# Designing an antibody Fv against cytochrome c6

The target is cytochrome c6 from Euglena gracilis, a photosynthetic electron carrier.

Target sequence: GGADVFADNCSTCHVNGGNVISAGKVLSKTAIEEYLDGGYTKEAIEYQVRNGKGPMPAWEGVLSEDEIVAVTDYVYTQAGGAWANVS

Starting Fv: VH: QVQLVESGPALVKPTQTLTLTCSFSGFSLSAGGTIISWIRQPPGKALEWLALILFNDFELYSSSLKTRLTISKDTSKSQVVLTMTNMDPVDTATYYCARTPLSNPDYVGALDLWGRGTLVTVSS VL: QPVLTQPPSASGTPGQRVTISCSGSSSNSLGYAVSWYQQVPGTAPKLLIYGDSNRPSGVPDRFSGSKSATSASLAISGLQSEDEADYYCAAGDEEYLVVEVFGGGTKLTVL

Co-folded model of the target and the binder:
């Protein structure tokens, strides 16, 4: 599922919903609302997963369509919940 | 067993291009999220960060030197290469490669393993 | 980029406690993890403190680090002659945490 996709591919840089590379670009709802084009939406999160940005690689063609959808849903849910207060 | 070794030492003339190779062993750039940085230290002076390369080929450069620097990796040889153009006597320094492991977020930014350093002398 | 300011020198006698300060140029310049490095003359720097206050394996507990928003300190208790070295603080760049911004260094003399 999305949690497994995240653990296998994303957690190196985004451990516990943070960001070890770019200051402040963590995966809380508040941070995503501020830095992501399109704000805190599944569409905006999916776009960034597919296309990458800066040090974040593009995952289009690397992850399957089902995996991209699953990890997008996972990030969206965690950002509004367990990761809401990550700074 | 885990180590980094810089090529050199080197003597270059002003305007020439410097190429330094960092050879590493005991770890892999492509596994576990490792970063290799280059840092220099002019004699008797402070440490200055120059450039880094991430496991996914993302590169960052010192803003003041970015037009003169290129960093790349050769995974088949376990090497990271720094190229610096238009060398000047003020670039005389010991150059180090160093590692940041990303597997432990508490280490973010920290350079837990350094090469021995290599002296680069630029003389007219 | 933040400017990290350290005193150019510090001194103490064996057995004493010495602190070395590291000051940022703005209220958030040390908001990210601070590292400390020891450099014995003629050798490469060695990581002493990471993540503000953690010691790597093999670093004695008489070395300790602390941090506030604009200031960090390295404390060395039970000062020994082999502690004579240059000490550098470093903090992550304001945009990219993985980029180290180094202080100017402090030469510690053990009298």

The site comprises target T12, in a helix, and loops around V15, I21 and P55. Numbering is sequential along each chain. All structures and binding outcomes here are computed predictions, not measurements. Each variant is built on and compared with the incumbent, the best design so far.

## Heavy-chain L54->F and N56->D

Problem: What do heavy-chain L54->F and N56->D do in CDR-H2?

Solution: The variant is predicted to bind much more weakly, and is dropped. L54 originally packs against target I21, and N56 hydrogen-bonds to target P55's backbone. No reliable pose remains; either added bulk or added charge could be responsible.

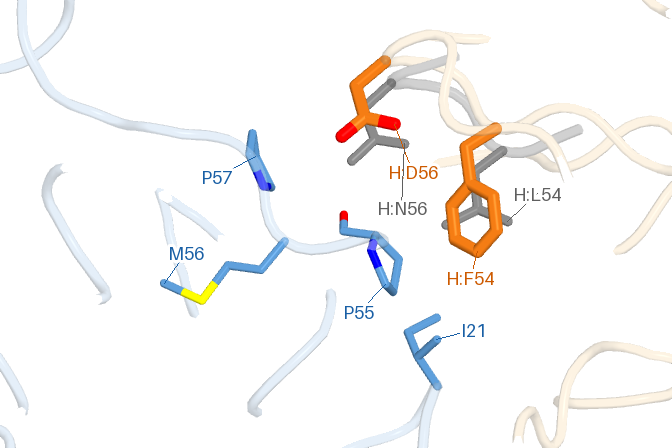
Heavy-chain L54->F and N56->D near target I21 and P55, with old side chains gray, new ones orange and target residues blue. In every panel, a dashed line is a polar contact in that particular model; some don't hold up in repeat predictions, and the text doesn't count them.

## Light-chain V98->I

Problem: How does light-chain V98->I fare in CDR-L3?

Solution: It is predicted to bind more tightly and becomes the incumbent. Both residues contact target I21, and the extra carbon may fill that hydrophobic spot better, although light-chain Y32 loses target A23.

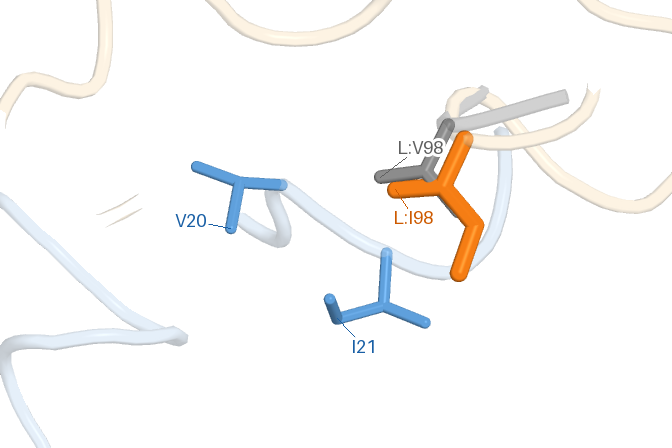
Light-chain V98->I beside target V20 and I21.

## Light-chain Y96->W

Problem: What follows from light-chain Y96->W in CDR-L3?

Solution: Predicted binding is about the same, so the incumbent stays. Tyrosine skims target I21, S22 and P55, whereas tryptophan rests against them, and heavy-chain L54 gains P55. The extra contact brings no evident benefit.

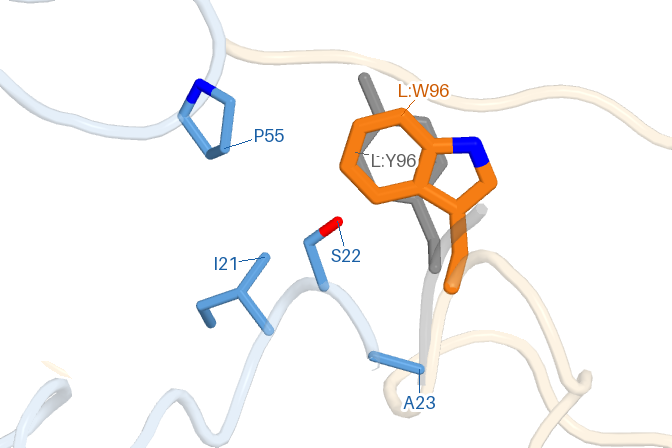
Light-chain Y96->W with target I21, S22, A23 and P55.

## Heavy-chain F58->M and V108->L

Problem: What comes of pairing heavy-chain F58->M with V108->L?

Solution: This variant is predicted to bind far more weakly and is discarded. In the incumbent, F58 in CDR-H2 covers target G54 and P55, while V108 in CDR-H3 meets target V20. The variant has no dependable pose, so neither substitution can be singled out.

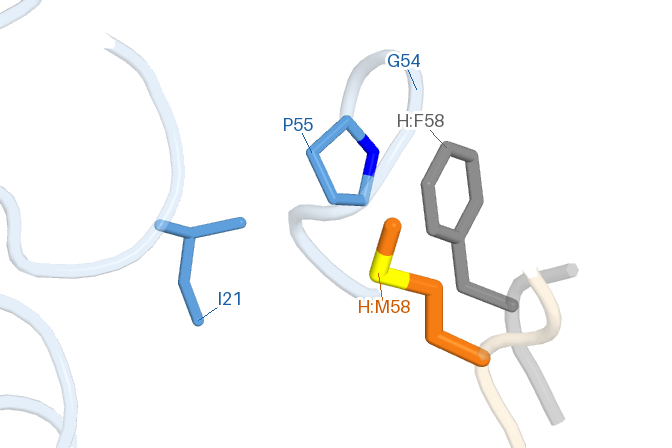
Heavy-chain F58->M near target I21, G54 and P55.

## Heavy-chain L54->A

Problem: What is the effect of heavy-chain L54->A?

Solution: The model predicts much weaker binding, and leucine stays. It only grazes target I21 and P55 in the incumbent, but alanine makes no lasting contact. Despite gains elsewhere, the loss suggests that leucine fills space or supports its loop.

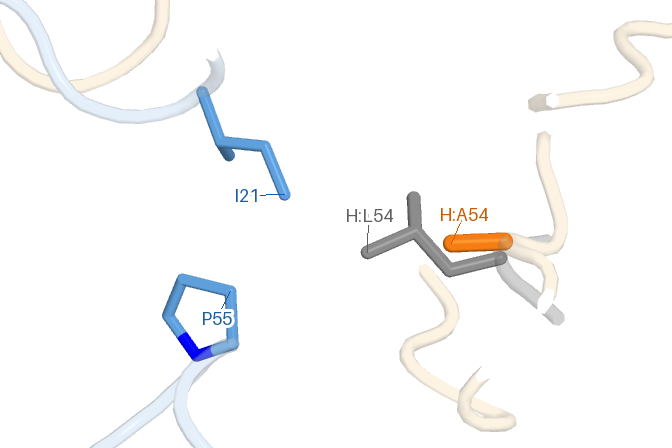
Heavy-chain L54->A near target I21 and P55.

## Heavy-chain G32->I and Y107->R

Problem: How do heavy-chain G32->I and Y107->R perform together?

Solution: The pair is predicted to bind more tightly and is carried forward. In CDR-H1, glycine merely brushes target T12, while isoleucine packs against T12 and W59. Heavy-chain L54, F55 and L102 also gain contacts. Position 107 in CDR-H3 has no consistent contact either way. Hydrophobic burial at 32 is a plausible cause, but is not isolated.

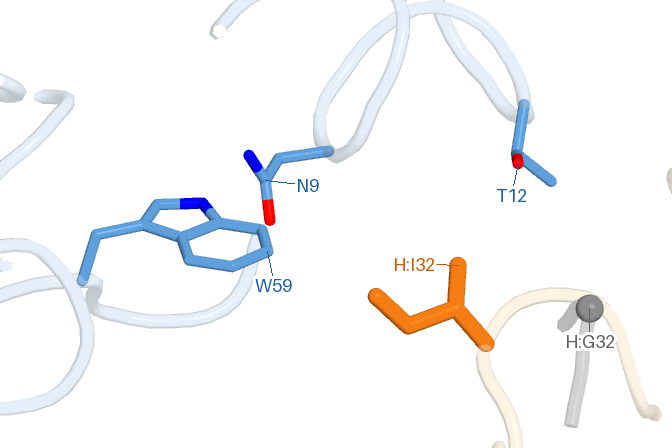
Heavy-chain G32->I near target N9, T12 and W59, with the old binder laid onto the new pose.

## Light-chain L97->E

Problem: What happens with light-chain L97->E in CDR-L3?

Solution: It is predicted to bind much more weakly and is rejected. Leucine lies against target V20 and A23, its backbone hydrogen-bonded to that of I21. Glutamate yields no trustworthy pose, probably because burying a charge on this nonpolar patch is costly.

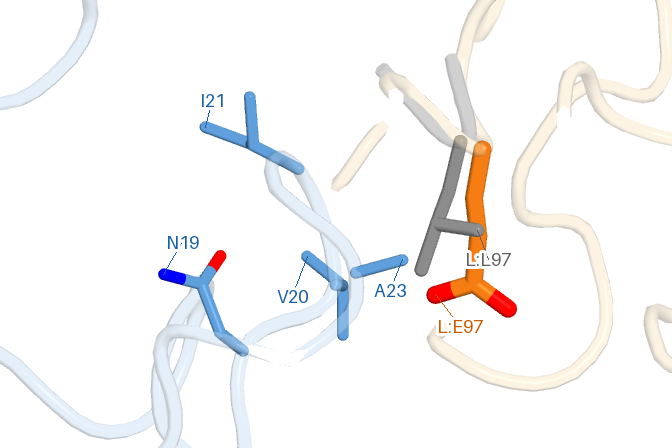
Light-chain L97->E beside target N19, V20, I21 and A23.

## Heavy-chain G33->S and light-chain L97->I

Problem: Where do heavy-chain G33->S and light-chain L97->I lead?

Solution: The variant is predicted to bind more weakly, leaving the incumbent in place. I97 keeps leucine's packing and backbone bond. S33 loses glycine's faint touch on target T12, and neighboring I32 loses T12 too. CDR-H1 may be disturbed, though either substitution could contribute.

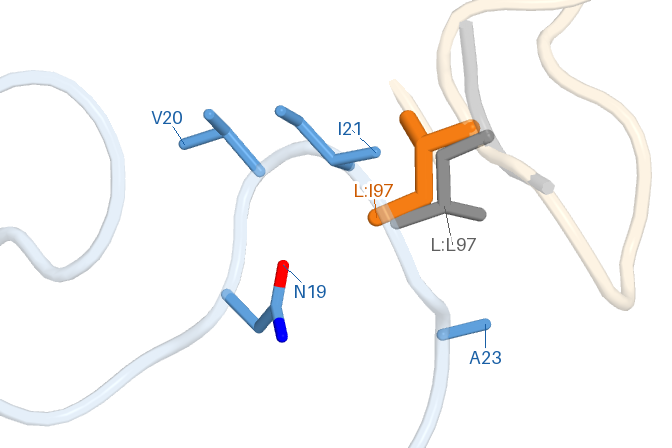
Light-chain L97->I beside target N19, V20, I21 and A23.

## Light-chain Y96->F

Problem: What does light-chain Y96->F do?

Solution: Predicted binding hardly changes, and the substitution is not kept. Both rings sit against target P55, suggesting that the hydroxyl is dispensable.

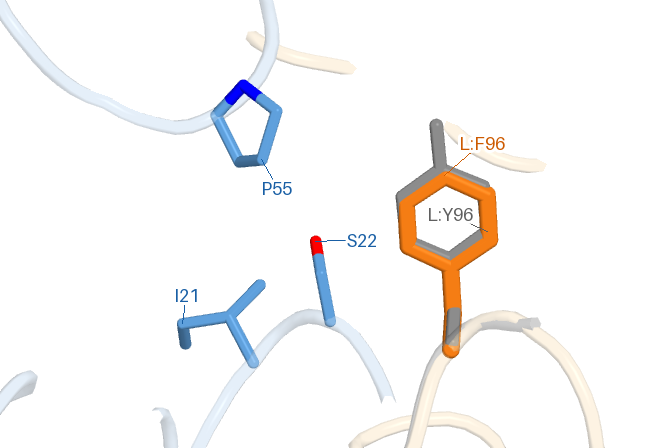
Light-chain Y96->F with target I21, S22 and P55.

## Heavy-chain P105->L and light-chain Y32->T

Problem: How does heavy-chain P105->L fare with light-chain Y32->T?

Solution: The pair is predicted to bind about as tightly as the incumbent, which stays. In CDR-H3, leucine retains proline's contact with target V15 and adds V20. In CDR-L1, neither residue at 32 engages the target steadily.

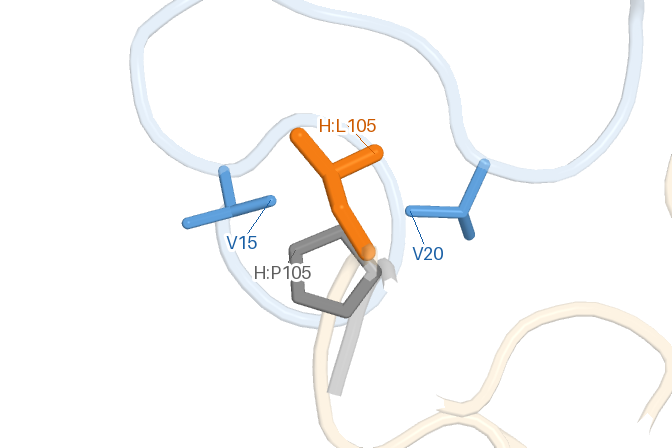
Heavy-chain P105->L beside target V15 and V20.

## Heavy-chain F55->L and light-chain I98->L

Problem: What results from heavy-chain F55->L plus light-chain I98->L?

Solution: Far weaker binding is predicted, so both are dropped. In CDR-H2, L55 loses phenylalanine's contact with target P57, while L98 still meets target I21. Aromatic rings suit proline, so the missing ring may matter, but altered branching at 98 could too.

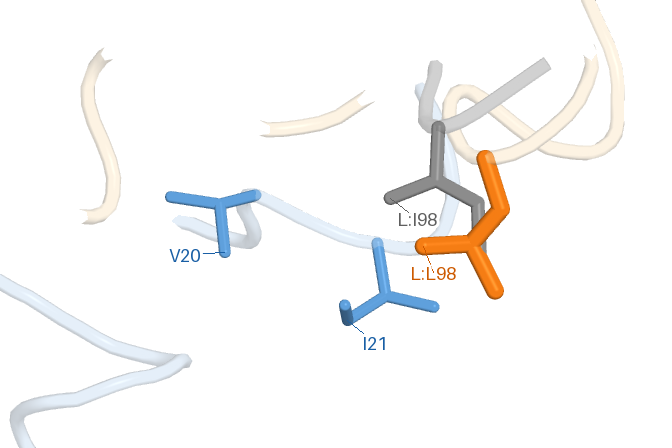
Light-chain I98->L beside target V20 and I21.

## Light-chain L97->N

Problem: What is the outcome of light-chain L97->N?

Solution: It is predicted to bind much more weakly and is set aside. Asparagine keeps the backbone bond and packs against target I21, but loses V20 and A23. As with glutamate, a polar side chain seems ill suited here.

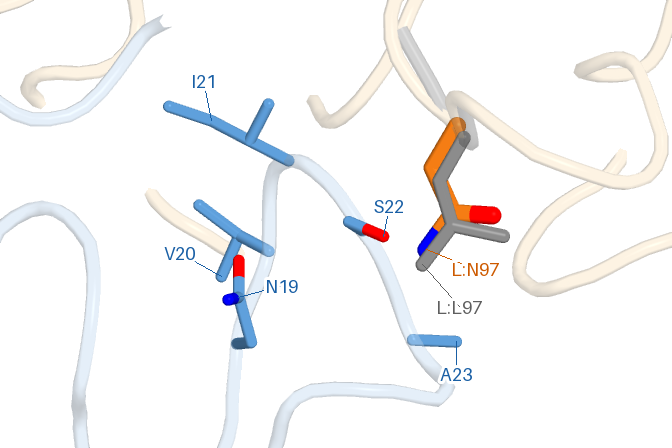
Light-chain L97->N along target N19 through A23.

## Heavy-chain I32->L and light-chain Y96->L

Problem: How do heavy-chain I32->L and light-chain Y96->L combine?

Solution: The incumbent stays, as this variant is predicted to bind far more weakly. L32 keeps target T12 but loses W59; L96 leaves target P55 and just skims I21 and S22. Either loss of packing could explain the drop.

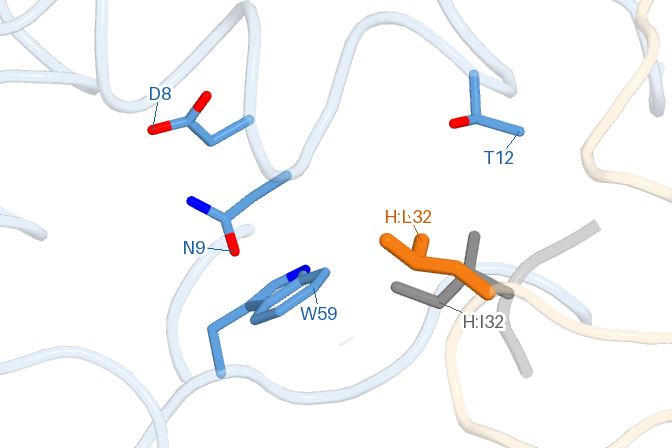
Heavy-chain I32->L near target D8, N9, T12 and W59.

## Light-chain E95->R and Y96->W

Problem: What do light-chain E95->R and Y96->W do together?

Solution: Predicted binding stays level, and neither is adopted. Position 95 keeps its backbone bond to target A23, which may explain why reversing its charge is tolerated. W96 trades target P55 for I21 and S22, and heavy-chain N56 gains a bond to target G54's backbone.

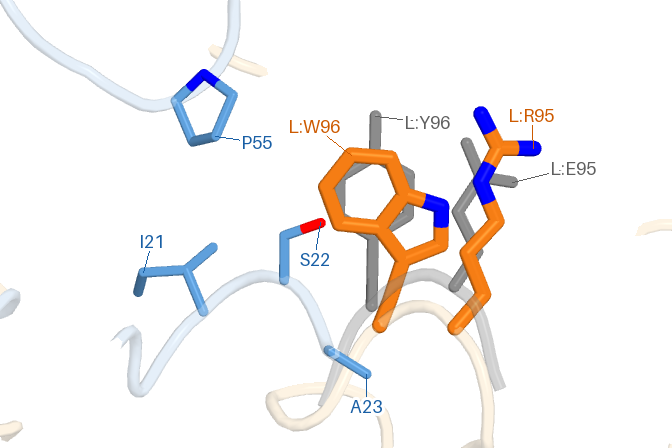
Light-chain E95->R and Y96->W with target I21, S22, A23 and P55.

## Light-chain I98->Y

Problem: How does light-chain I98->Y turn out?

Solution: It is predicted to bind much more weakly, so isoleucine remains. Isoleucine nestles against target I21, whereas tyrosine gives no credible pose. The ring is probably too large for this space.

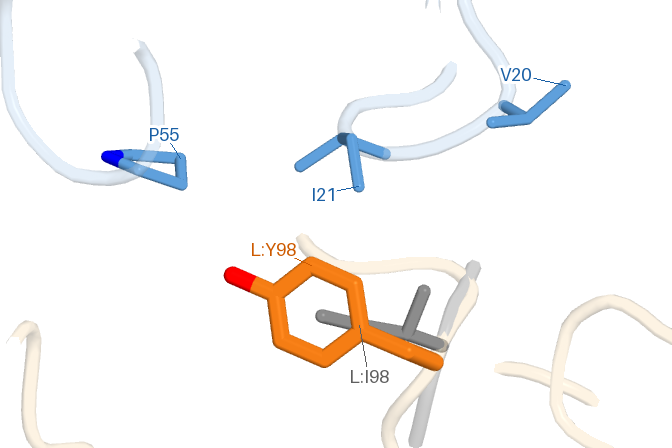
Light-chain I98->Y near target V20, I21 and P55.

## Light-chain Y32->G and Y96->W

Problem: What comes of light-chain Y32->G with Y96->W?

Solution: The variant is predicted to bind more tightly and becomes the incumbent. W96 extends tyrosine's contact with target P55 to I21 and S22, and heavy-chain N56 gains a bond to target G54's backbone. Position 32 makes no stable contact before or after. Since tryptophan was neutral earlier, glycine may give it room, though the contacts do not establish this.

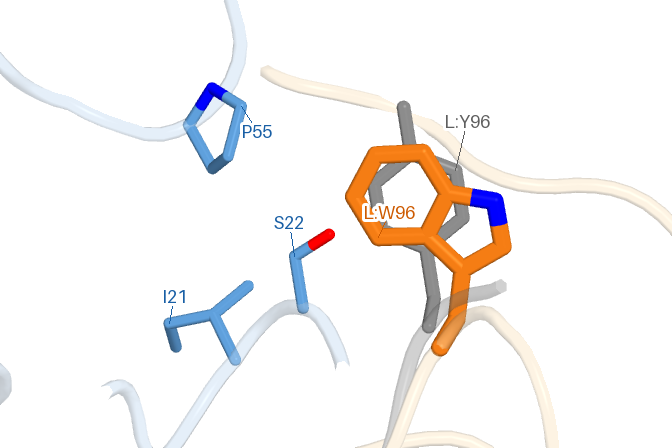
Light-chain Y96->W with target I21, S22 and P55.

## Heavy-chain I32->G and S103->L

Problem: What follows from heavy-chain I32->G and S103->L?

Solution: This pair is predicted to bind more weakly and is not kept. G32 loses target W59 and only brushes T12. In CDR-H3, L103 loses serine's slight touch on T12, and heavy-chain N56 loses its G54 bond. The drop fits a useful role for isoleucine without isolating it.

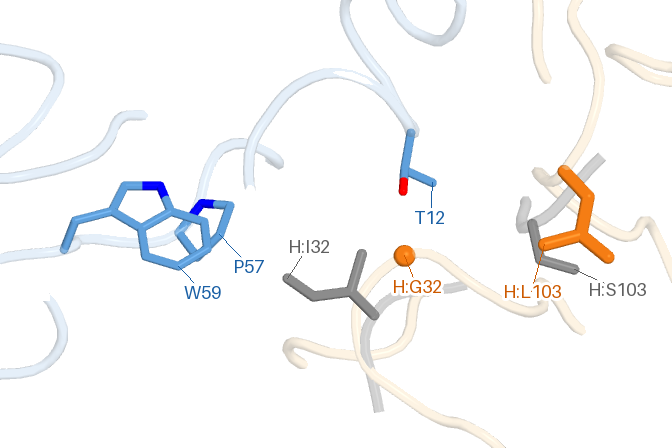
Heavy-chain I32->G and S103->L near target T12, P57 and W59.

## Heavy-chain S103->I

Problem: What does heavy-chain S103->I do?

Solution: Predicted binding is essentially unchanged, and serine stays. Both residues only graze target T12, so the added bulk apparently finds little to bury.

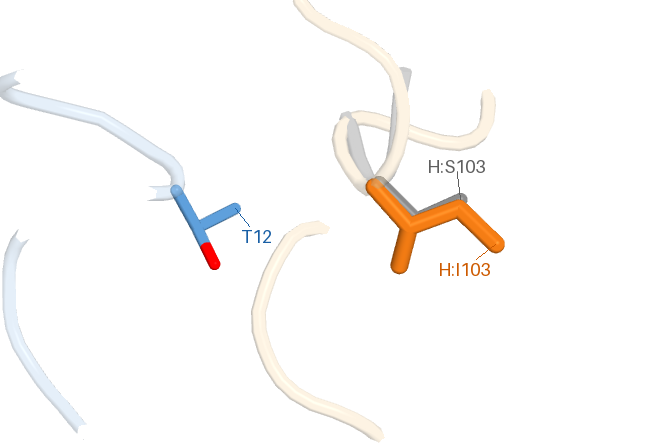
Heavy-chain S103->I near target T12.

## What this target wants

The best design carries heavy-chain G32->I and Y107->R with light-chain Y32->G, Y96->W and V98->I. It has a confidently modelled interface and is predicted to bind much more tightly than the start.

Final Fv: VH: QVQLVESGPALVKPTQTLTLTCSFSGFSLSAIGTIISWIRQPPGKALEWLALILFNDFELYSSSLKTRLTISKDTSKSQVVLTMTNMDPVDTATYYCARTPLSNPDRVGALDLWGRGTLVTVSS VL: QPVLTQPPSASGTPGQRVTISCSGSSSNSLGGAVSWYQQVPGTAPKLLIYGDSNRPSGVPDRFSGSKSATSASLAISGLQSEDEADYYCAAGDEEWLIVEVFGGGTKLTVL

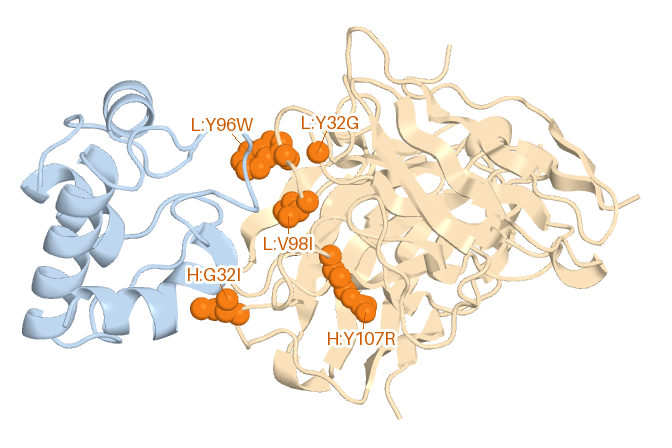
The final complex, with the target pale blue, the binder pale orange and side chains that differ from the start as orange spheres.

The predictions favor close hydrophobic packing around target I21 and P55. On the light chain, that means an aromatic at 96, best as tryptophan alongside G32, leucine at 97 and isoleucine at 98. Backbone bonds from 95 and 97 hold target A23 and I21.

On the heavy chain, they favor L54 against target P55, with I32 on T12 and W59, F55 on P57, F58 on G54 and P55, and N56 bonding to the target backbone, though those four change only in paired substitutions. L102, P105 and V108 add nonpolar contacts with target I21, V15 and V20.

The predictions disfavor polar or charged residues at light-chain 97, a bulky ring at light-chain 98 and trimming heavy-chain L54 to alanine. Extra contact alone does not guarantee tighter predicted binding.